# Designing a minibinder for a YaeQ family protein

The target is a YaeQ family protein from Bdellovibrio, possibly a single domain of it. Its binding site combines strands and loops rich in arginine with a helical patch bearing leucines.

Target sequence: MDSLKQKNRYRDNLFSLSLGKTPMLRPMAQPSKLYRFRIDLSDIDRGIYEQLDFRLAMHPSESMPYMLTRALAYACNYSQDLQFSAQGLGDPESAALSHSDATSGRTLLWIEIGNPSPKKLHKASKASQAVKIYTYKDASQILRDCEKENVHQPEKIEIYQLDDKFLTTLGEESSREFRFSLMVQEGSLTITRGEEILNSEFTRFYLKDPA

Starting binder, 94 residues: MTEDELYDKHNEAYDLFMEMPKDPEAQKKQIKKFLKVMRKVAKGFAKAENLSPQESYAIKEDGLYSLAKVAILAKNHPELQDEALELFEEVEKQ

A model of the two together, with the target as the first chain:
């Protein structure tokens, strides 16, 4: 009897949530595909050699280049405390990746993927010790969008542009698993998978040139 | 269930849900398949110890969303609807 009454309450709650007749405080997340990354990382610049094994939920609004860029940004900035946003694109207010100081809670590193708005960059820069942008799009568009905007400490914001063709080639997989070796050295990314070797330059510049 | 098996079952449930047919008989059959896979996902999710925050969020939220939608689709099939509601509760507790 109590079990049946409890089932009816859940059924009523499900119908209320799923009917969508009243605004929900938060819409339920659309389904995401899970992709697995197994990356043998050789970061020569930082002296970091790790076997990375992690999964990303590809948000329905997320493109393959976006997901690959944030996976590569993770590897290039790998540390034990670096975290992906749990919701990814489902939480537009948070960093795509971040590292926070455990004691103070201050954000030490805020990473954005793609071409974030000047308003978001201003927020990120005010909240964080360091800000990096990894984009597969036209990085010059970020500069143009920020020309007439008051972005906080723009000379400290690093921008890294990835080659779109490199990402397109990397993303040509039929499975939901990416397995490769990644070498990071002096502004270059080298990926080896099976017999294939992919290379890309990793152009860095600042939102505003340091004087 | 290993975390690799959980990953595979999650993606299987995703595909079954996203490829839900419109034909009533095909849909009922697919709902049965989906619920069988989701029962494995719910059990594996409850026992998983090494999921990242992103994995945990995706498995939980996808499960809640898809089970809620399946419960509506199964309106005329009380046993299937009851199973969807049971699994919804099980995923929600995690």
């Amino acid at each position: 009897m109590d079990s049946l009454k409890q089932k009816n309450r859940y059924r009523d709650n499900l119908f209320s949530l799923s009917l969508g007749k009243t605004p929900m405080l938060r819409p339920m997340a659309q389904p995401s595909k899970l992709y697995r990354f197994r990356i043998d990382l050789s970061d020569i610049d930082r002296g970091i050699y790790e076997q990375l094994d992690f999964r990303l939920a590809m948000h329905p609004s997320e493109s393959m280049p976006y997901m690959l860029t944030r996976a590569l940004a993770y590897a290039c900035n790998y540390s034990q405390d670096l975290q992906f946003s749990a919701q990814g694109l489902g939480d537009p207010e948070s960093a795509a990746l971040s590292h926070s100081d455990a004691t103070s809670g201050r954000t030490l590193l805020w990473i954005e993927i793609g071409n974030p708005s000047p308003k978001k960059l201003h927020k990120a820069s005010k909240a964080s010790q360091a800000v990096k942008i990894y984009t597969y799009k036209d990085a010059s568009q970020i500069l143009r969008d920020c020309e007439k905007e008051n972005v906080h400490q723009p000379e400290k914001i690093e921008i890294y542009q990835l080659d779109d063709k490199f990402l397109t080639t990397l993303g040509e997989e039929s499975s939901r698993e990416f397995r490769f070796s990644l070498m990071v050295q002096e502004g270059s990314l080298t990926i080896t998978r099976g017999e294939e070797i992919l290379n890309s330059e990793f152009t860095r510049f600042y939102l505003k040139d340091p004087a | 269930m290993t975390e690799d098996e959980l990953y595979d079952k999650h993606n299987e449930a995703y595909d079954l849900f996203m490829e839900m047919p419109k034909d009533p008989e095909a849909q009922k059959k697919q709902i049965k398949k989906f619920l069988k896979v989701m029962r494995k996902v719910a059990k594996g999710f409850a026992k998983a110890e090494n999921l990242s925050p992103q994995e945990s969020y995706a498995i939980k939220e996808d499960g809640l969303y898809s089970l809620a939608k399946v419960a509506i689709l199964a309106k005329n099939h009380p046993e299937l609807q009851d199973e969807a509601l049971e699994l919804f509760e099980e995923v929600e507790k995690q």

Binder helix 1 lies along target P31 to L34, R36, R55 and R176. Helix 3 runs from target A86 toward S18, and helix 4 meets target R11.

All structures and outcomes here come from a structural model and, though plausible, remain untested. Each variant is built from and compared with the reference, the best design so far. Swaps are always in the binder.

## 1. L73M

What happens when a leucine in helix 3 becomes methionine?

Prediction: The variant ranks about the same, so the reference stays. Neither side chain touches the target consistently, which may explain the tolerance. Binder L85 loses its packing against target R11 at no evident cost.

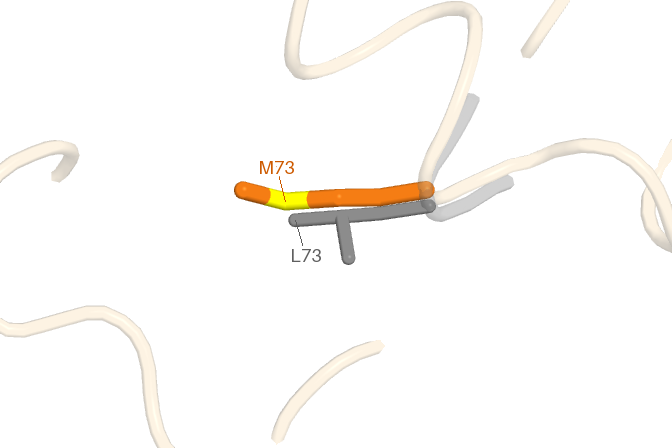
L73M, with the old side chain gray and the new one orange; target residues, blue in these close-ups, are too distant to appear here. Here and below, any dashes link polar atoms that lie close in one sampled model; a bond that most other predictions lack is treated as absent in the text.

## 2. E55D

Does the length of this helix 3 acid matter?

Prediction: The swap is computed to be unfavorable and is dropped. Binder E55 rests against target R55 and forms a salt bridge with it, whereas D55 only grazes target L34 and R55. Aspartate keeps the charge but is one carbon shorter, so reach is the likely problem.

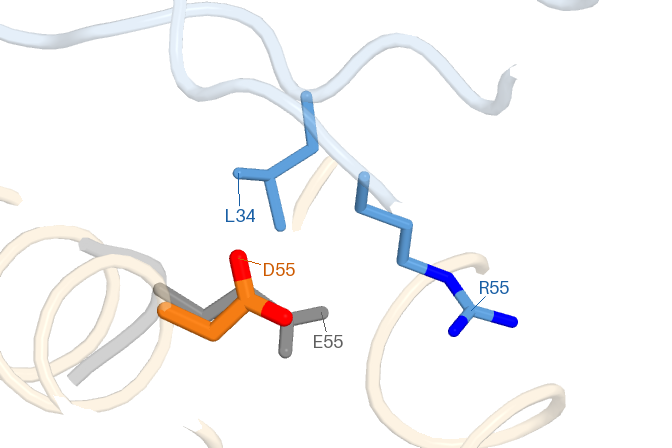
E55D beside target L34 and R55.

## 3. D15N

How does an amide compare with an acid at this helix 1 position?

Prediction: It ranks far worse and is discarded. Binder D15 forms a salt bridge with target R176, while the variant yields no reliable bound arrangement. Asparagine has nearly the same shape, which points to the lost charge.

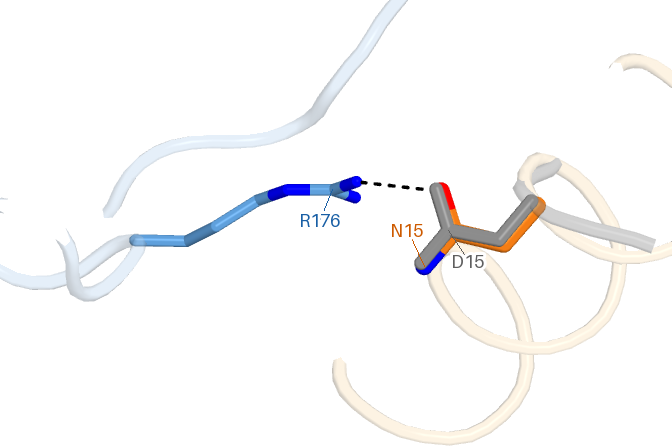
D15N beside target R176.

## 4. D15E, E55Q, Q81Y

What follows from lengthening one acid, neutralizing another and adding a ring to helix 4?

Prediction: Together these swaps are computed to be strongly unfavorable, and none is kept. In the reference, binder D15 and E55 pair with target R176 and R55, and binder Q81 hydrogen-bonds to target R11. The model cannot place the variant with confidence, and any of the swaps could be responsible.

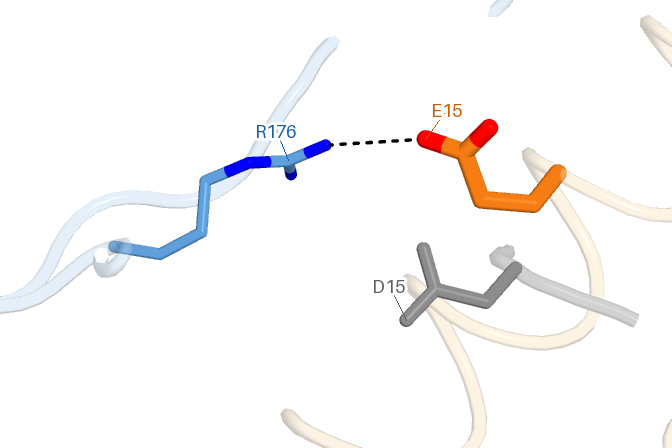
D15E beside target R176.

## 5. Y14S, E55W

How does the binder fare with one ring removed and another added?

Prediction: This pair ranks far worse, with no dependable placement on the target, and is dropped. Serine probably cannot cover target P31, S32 and K33 as binder Y14 does, and tryptophan cannot replace the salt bridge to target R55. The two effects cannot be separated.

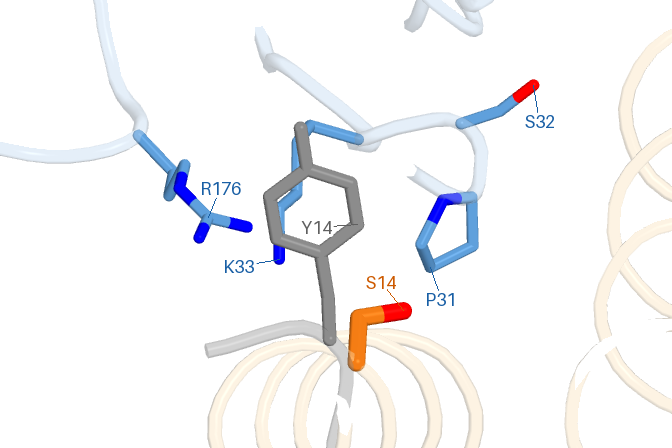
Y14S beside target P31, S32, K33 and R176.

## 6. Y7Q

What does glutamine do in place of this helix 1 tyrosine?

Prediction: The ranking is essentially unchanged, and Y7 stays. Q7 keeps the hydrogen bonds to the backbone of target L34 and R176, giving up packing on target Y35 and R36 but adding a hydrogen bond to target R55. A slimmer polar side chain apparently does comparable work. Binder D15 also switches from target R176 to K33, suggesting that either positive partner can serve.

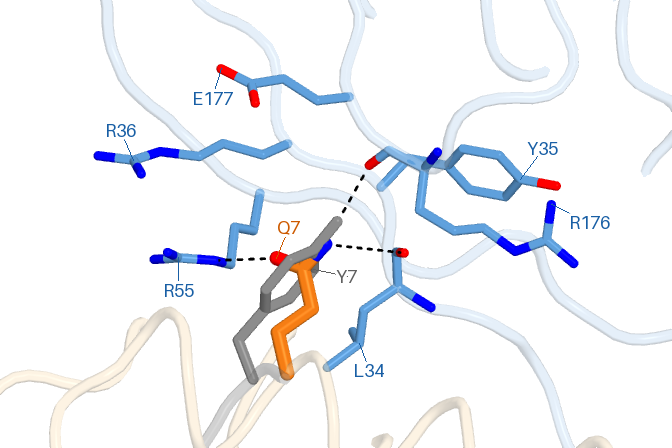
Y7Q beside target L34, Y35, R36, R55 and R176.

## 7. N11D, Y57F, A68M

What comes of a new acid in helix 1 and two hydrophobic swaps in helix 3?

Prediction: The variant ranks far better and becomes the reference. Binder N11 hydrogen-bonds to the backbone of target L34; D11 instead forms a salt bridge with target R176. Binder F57 keeps the tyrosine's contact with target Q87 and adds A86. Where binder A68 only brushes target L14, M68 reaches L14, L17 and L25, as suits a flexible, nonpolar side chain. Each is a plausible contributor, but none is tested alone.

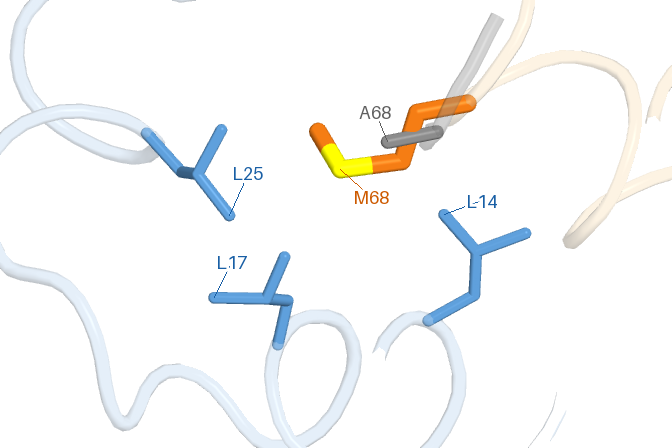
A68M beside target L14, L17 and L25.

## 8. K69Q

What is the effect of removing a positive charge from helix 3?

Prediction: The design ranks worse, so K69 remains. Neither residue makes lasting contact with the target, leaving no direct explanation. Elsewhere, contacts shift, including the loss of a hydrogen bond from binder Q54 to the backbone of target A57.

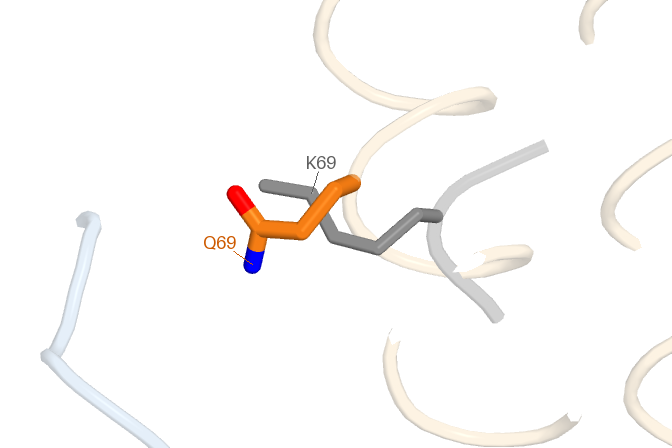
K69Q, with no target residue near enough to draw.

## 9. E89L

How does leucine compare with glutamate in helix 4?

Prediction: The swap is computed to be highly unfavorable and is rejected. Binder E89 lies against target Y10, and L89 touches Q6 and K7 as well. More contact need not help: those added neighbors are polar and may prefer an acid to a hydrocarbon.

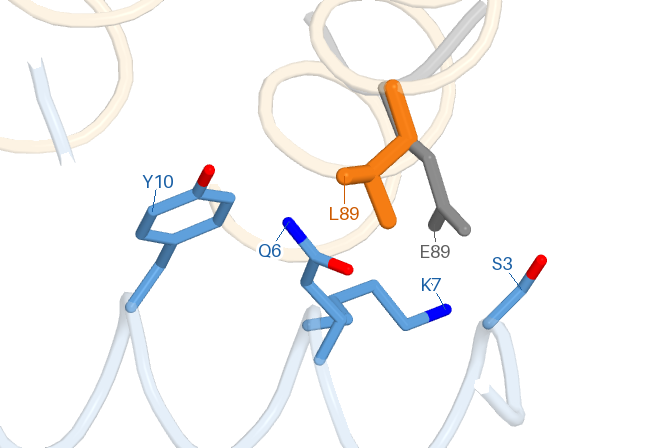
E89L beside target Q6, K7 and Y10.

## 10. D11E, M68Y, I72V

What happens with a longer acid, a new ring and a smaller branched residue?

Prediction: The combination ranks far worse, and the reference stands. Binder D11 pairs with target R176, M68 meets the target's leucine patch, and I72 touches target S18. No credible complex emerges after the swaps. A rigid tyrosine might crowd the patch, but the cause is unresolved.

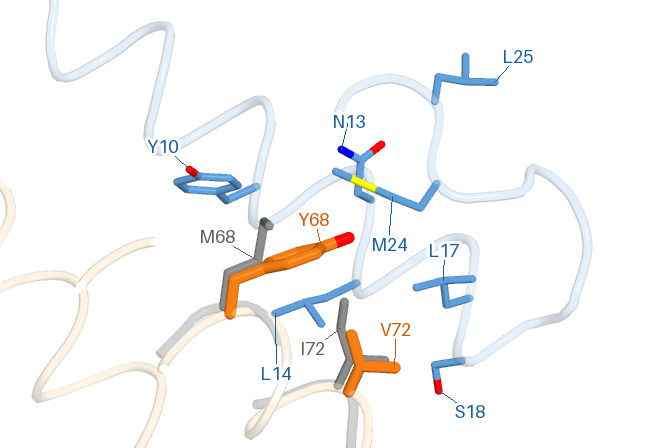
M68Y and I72V beside target residues including L14, L17, S18 and L25.

## 11. D62N, L73M

What does neutralizing D62 do alongside methionine at 73?

Prediction: This pair is computed to be favorable and is carried forward. Like D62, binder N62 touches target P31 and hydrogen-bonds to the backbone of target S32, a job that needs no charge. M73 still lacks a steady partner. Its neutral showing in variant 1 hints that D62N matters more, though that was a different reference.

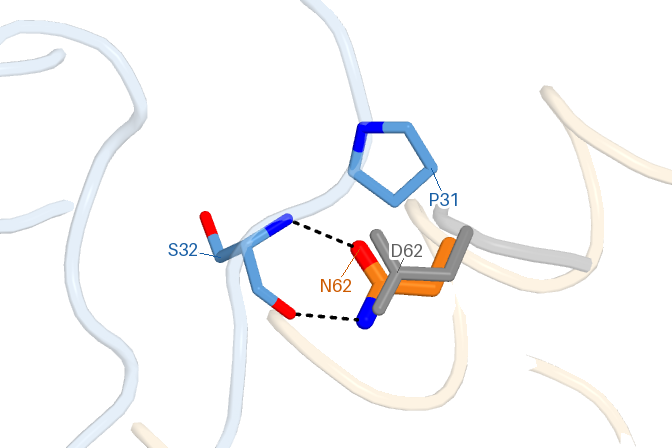
D62N beside target P31 and S32.

## 12. Q54E, M68K

How do two new charges in helix 3 affect the design?

Prediction: The variant ranks about level and is not adopted. Binder E54 turns a hydrogen bond with target R70 into a salt bridge, but loses packing on target A86 and the bond to the S85 backbone. Binder K68 touches target L17 as methionine does, presumably through its hydrocarbon stem. Gains and losses may cancel.

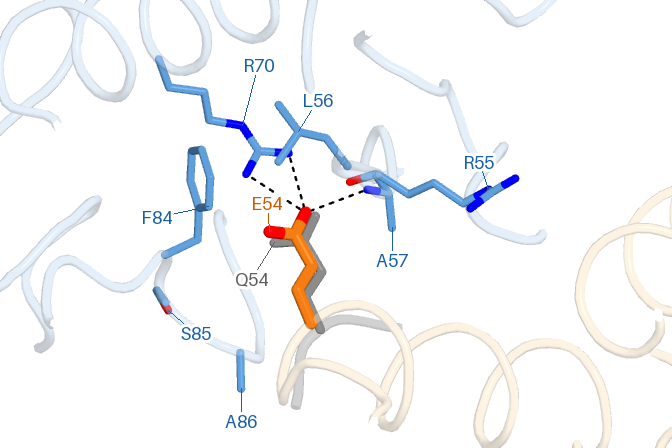
Q54E beside target L56, A57, R70, S85 and A86.

## 13. L64E

What if a helix 3 leucine becomes an acid?

Prediction: The design ranks better and takes over as the reference. Neither residue holds a steady target contact, so the reason is uncertain, though added negative charge may suit nearby target R26. Farther away, binder D4 regains salt bridges with target R36 and R55, and binder Y7 packs on target L34 again.

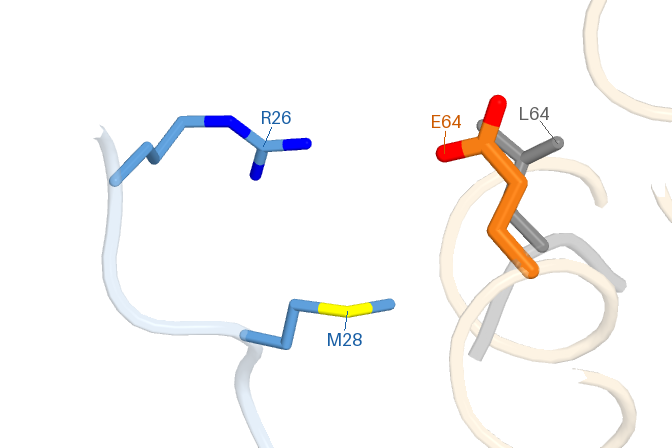
L64E near target R26 and M28.

## 14. Y14Q, F57S

What results when two aromatic residues become polar?

Prediction: The swaps are computed to be very unfavorable and are discarded. Binder Q14 trades packing along target P31 to K33 for hydrogen bonds to the S32 backbone and R176. Binder S57 hydrogen-bonds to target Q87 instead of lying against it. These bonds seem a poor substitute for broad ring surfaces, though neither swap is isolated.

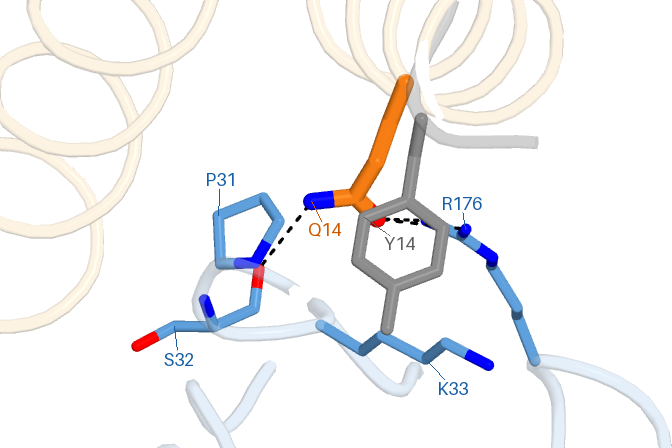
Y14Q beside target P31, S32, K33 and R176.

## 15. D11S, M68V

How do smaller side chains fare at positions 11 and 68?

Prediction: The variant ranks worse, leaving the reference in place. Binder S11 still touches target R176 and adds hydrogen bonds to it, but carries no charge. Binder V68 keeps target L17 and gains M28 while losing L14. Lost charge, shorter reach or both may be responsible.

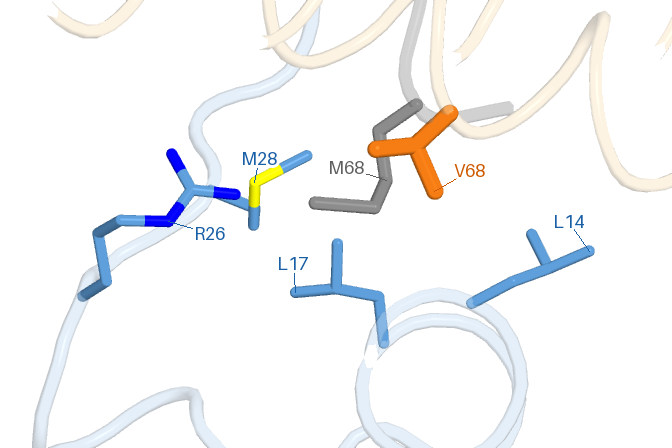
M68V beside target L14, L17, R26 and M28.

## What this target wants

The best design is variant 13, carrying N11D, Y57F, D62N, L64E, A68M and L73M. It ranks far better than the start, with a confidently predicted interface.

Final binder: MTEDELYDKHDEAYDLFMEMPKDPEAQKKQIKKFLKVMRKVAKGFAKAENLSPQESFAIKENGEYSLMKVAIMAKNHPELQDEALELFEEVEKQ

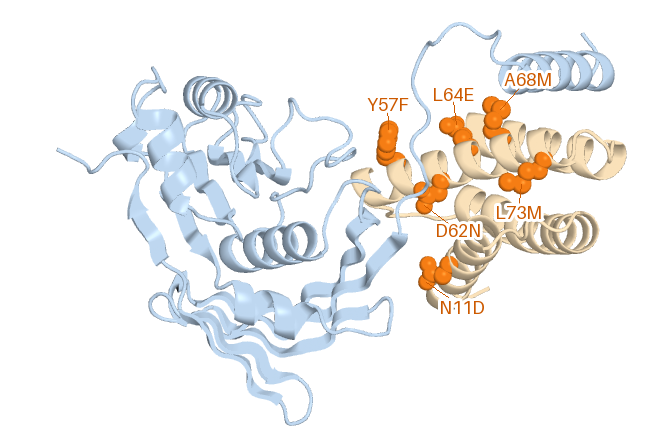
The final complex, with the target pale blue, the binder pale orange and side chains that differ from the start as orange spheres.

The predictions favor acids facing the target's arginines: binder D15 and D11 by target R176, binder D4 by R36, R38 and R55, and binder D82 by R11. Binder E55 appears to need its length to reach target R55.

They also favor broad packing surfaces: binder Y14, F17 and Y65 around target P31, binder F57 on target Q87, and a long, flexible side chain such as M68 on target L14 and L17. Neutral amides at binder 54 and 62 suit the target's exposed backbone, while positions 7 and 73 tolerate the swaps tried. Binder E64 and K69 are preferred despite lacking steady contacts.

The modelled results argue against neutralizing binder D15, shortening E55 or placing leucine at 89. Less certainly, since these swaps come in groups, they discourage replacing the rings at binder 14 and 57 with smaller polar residues, or putting tyrosine or valine at 68.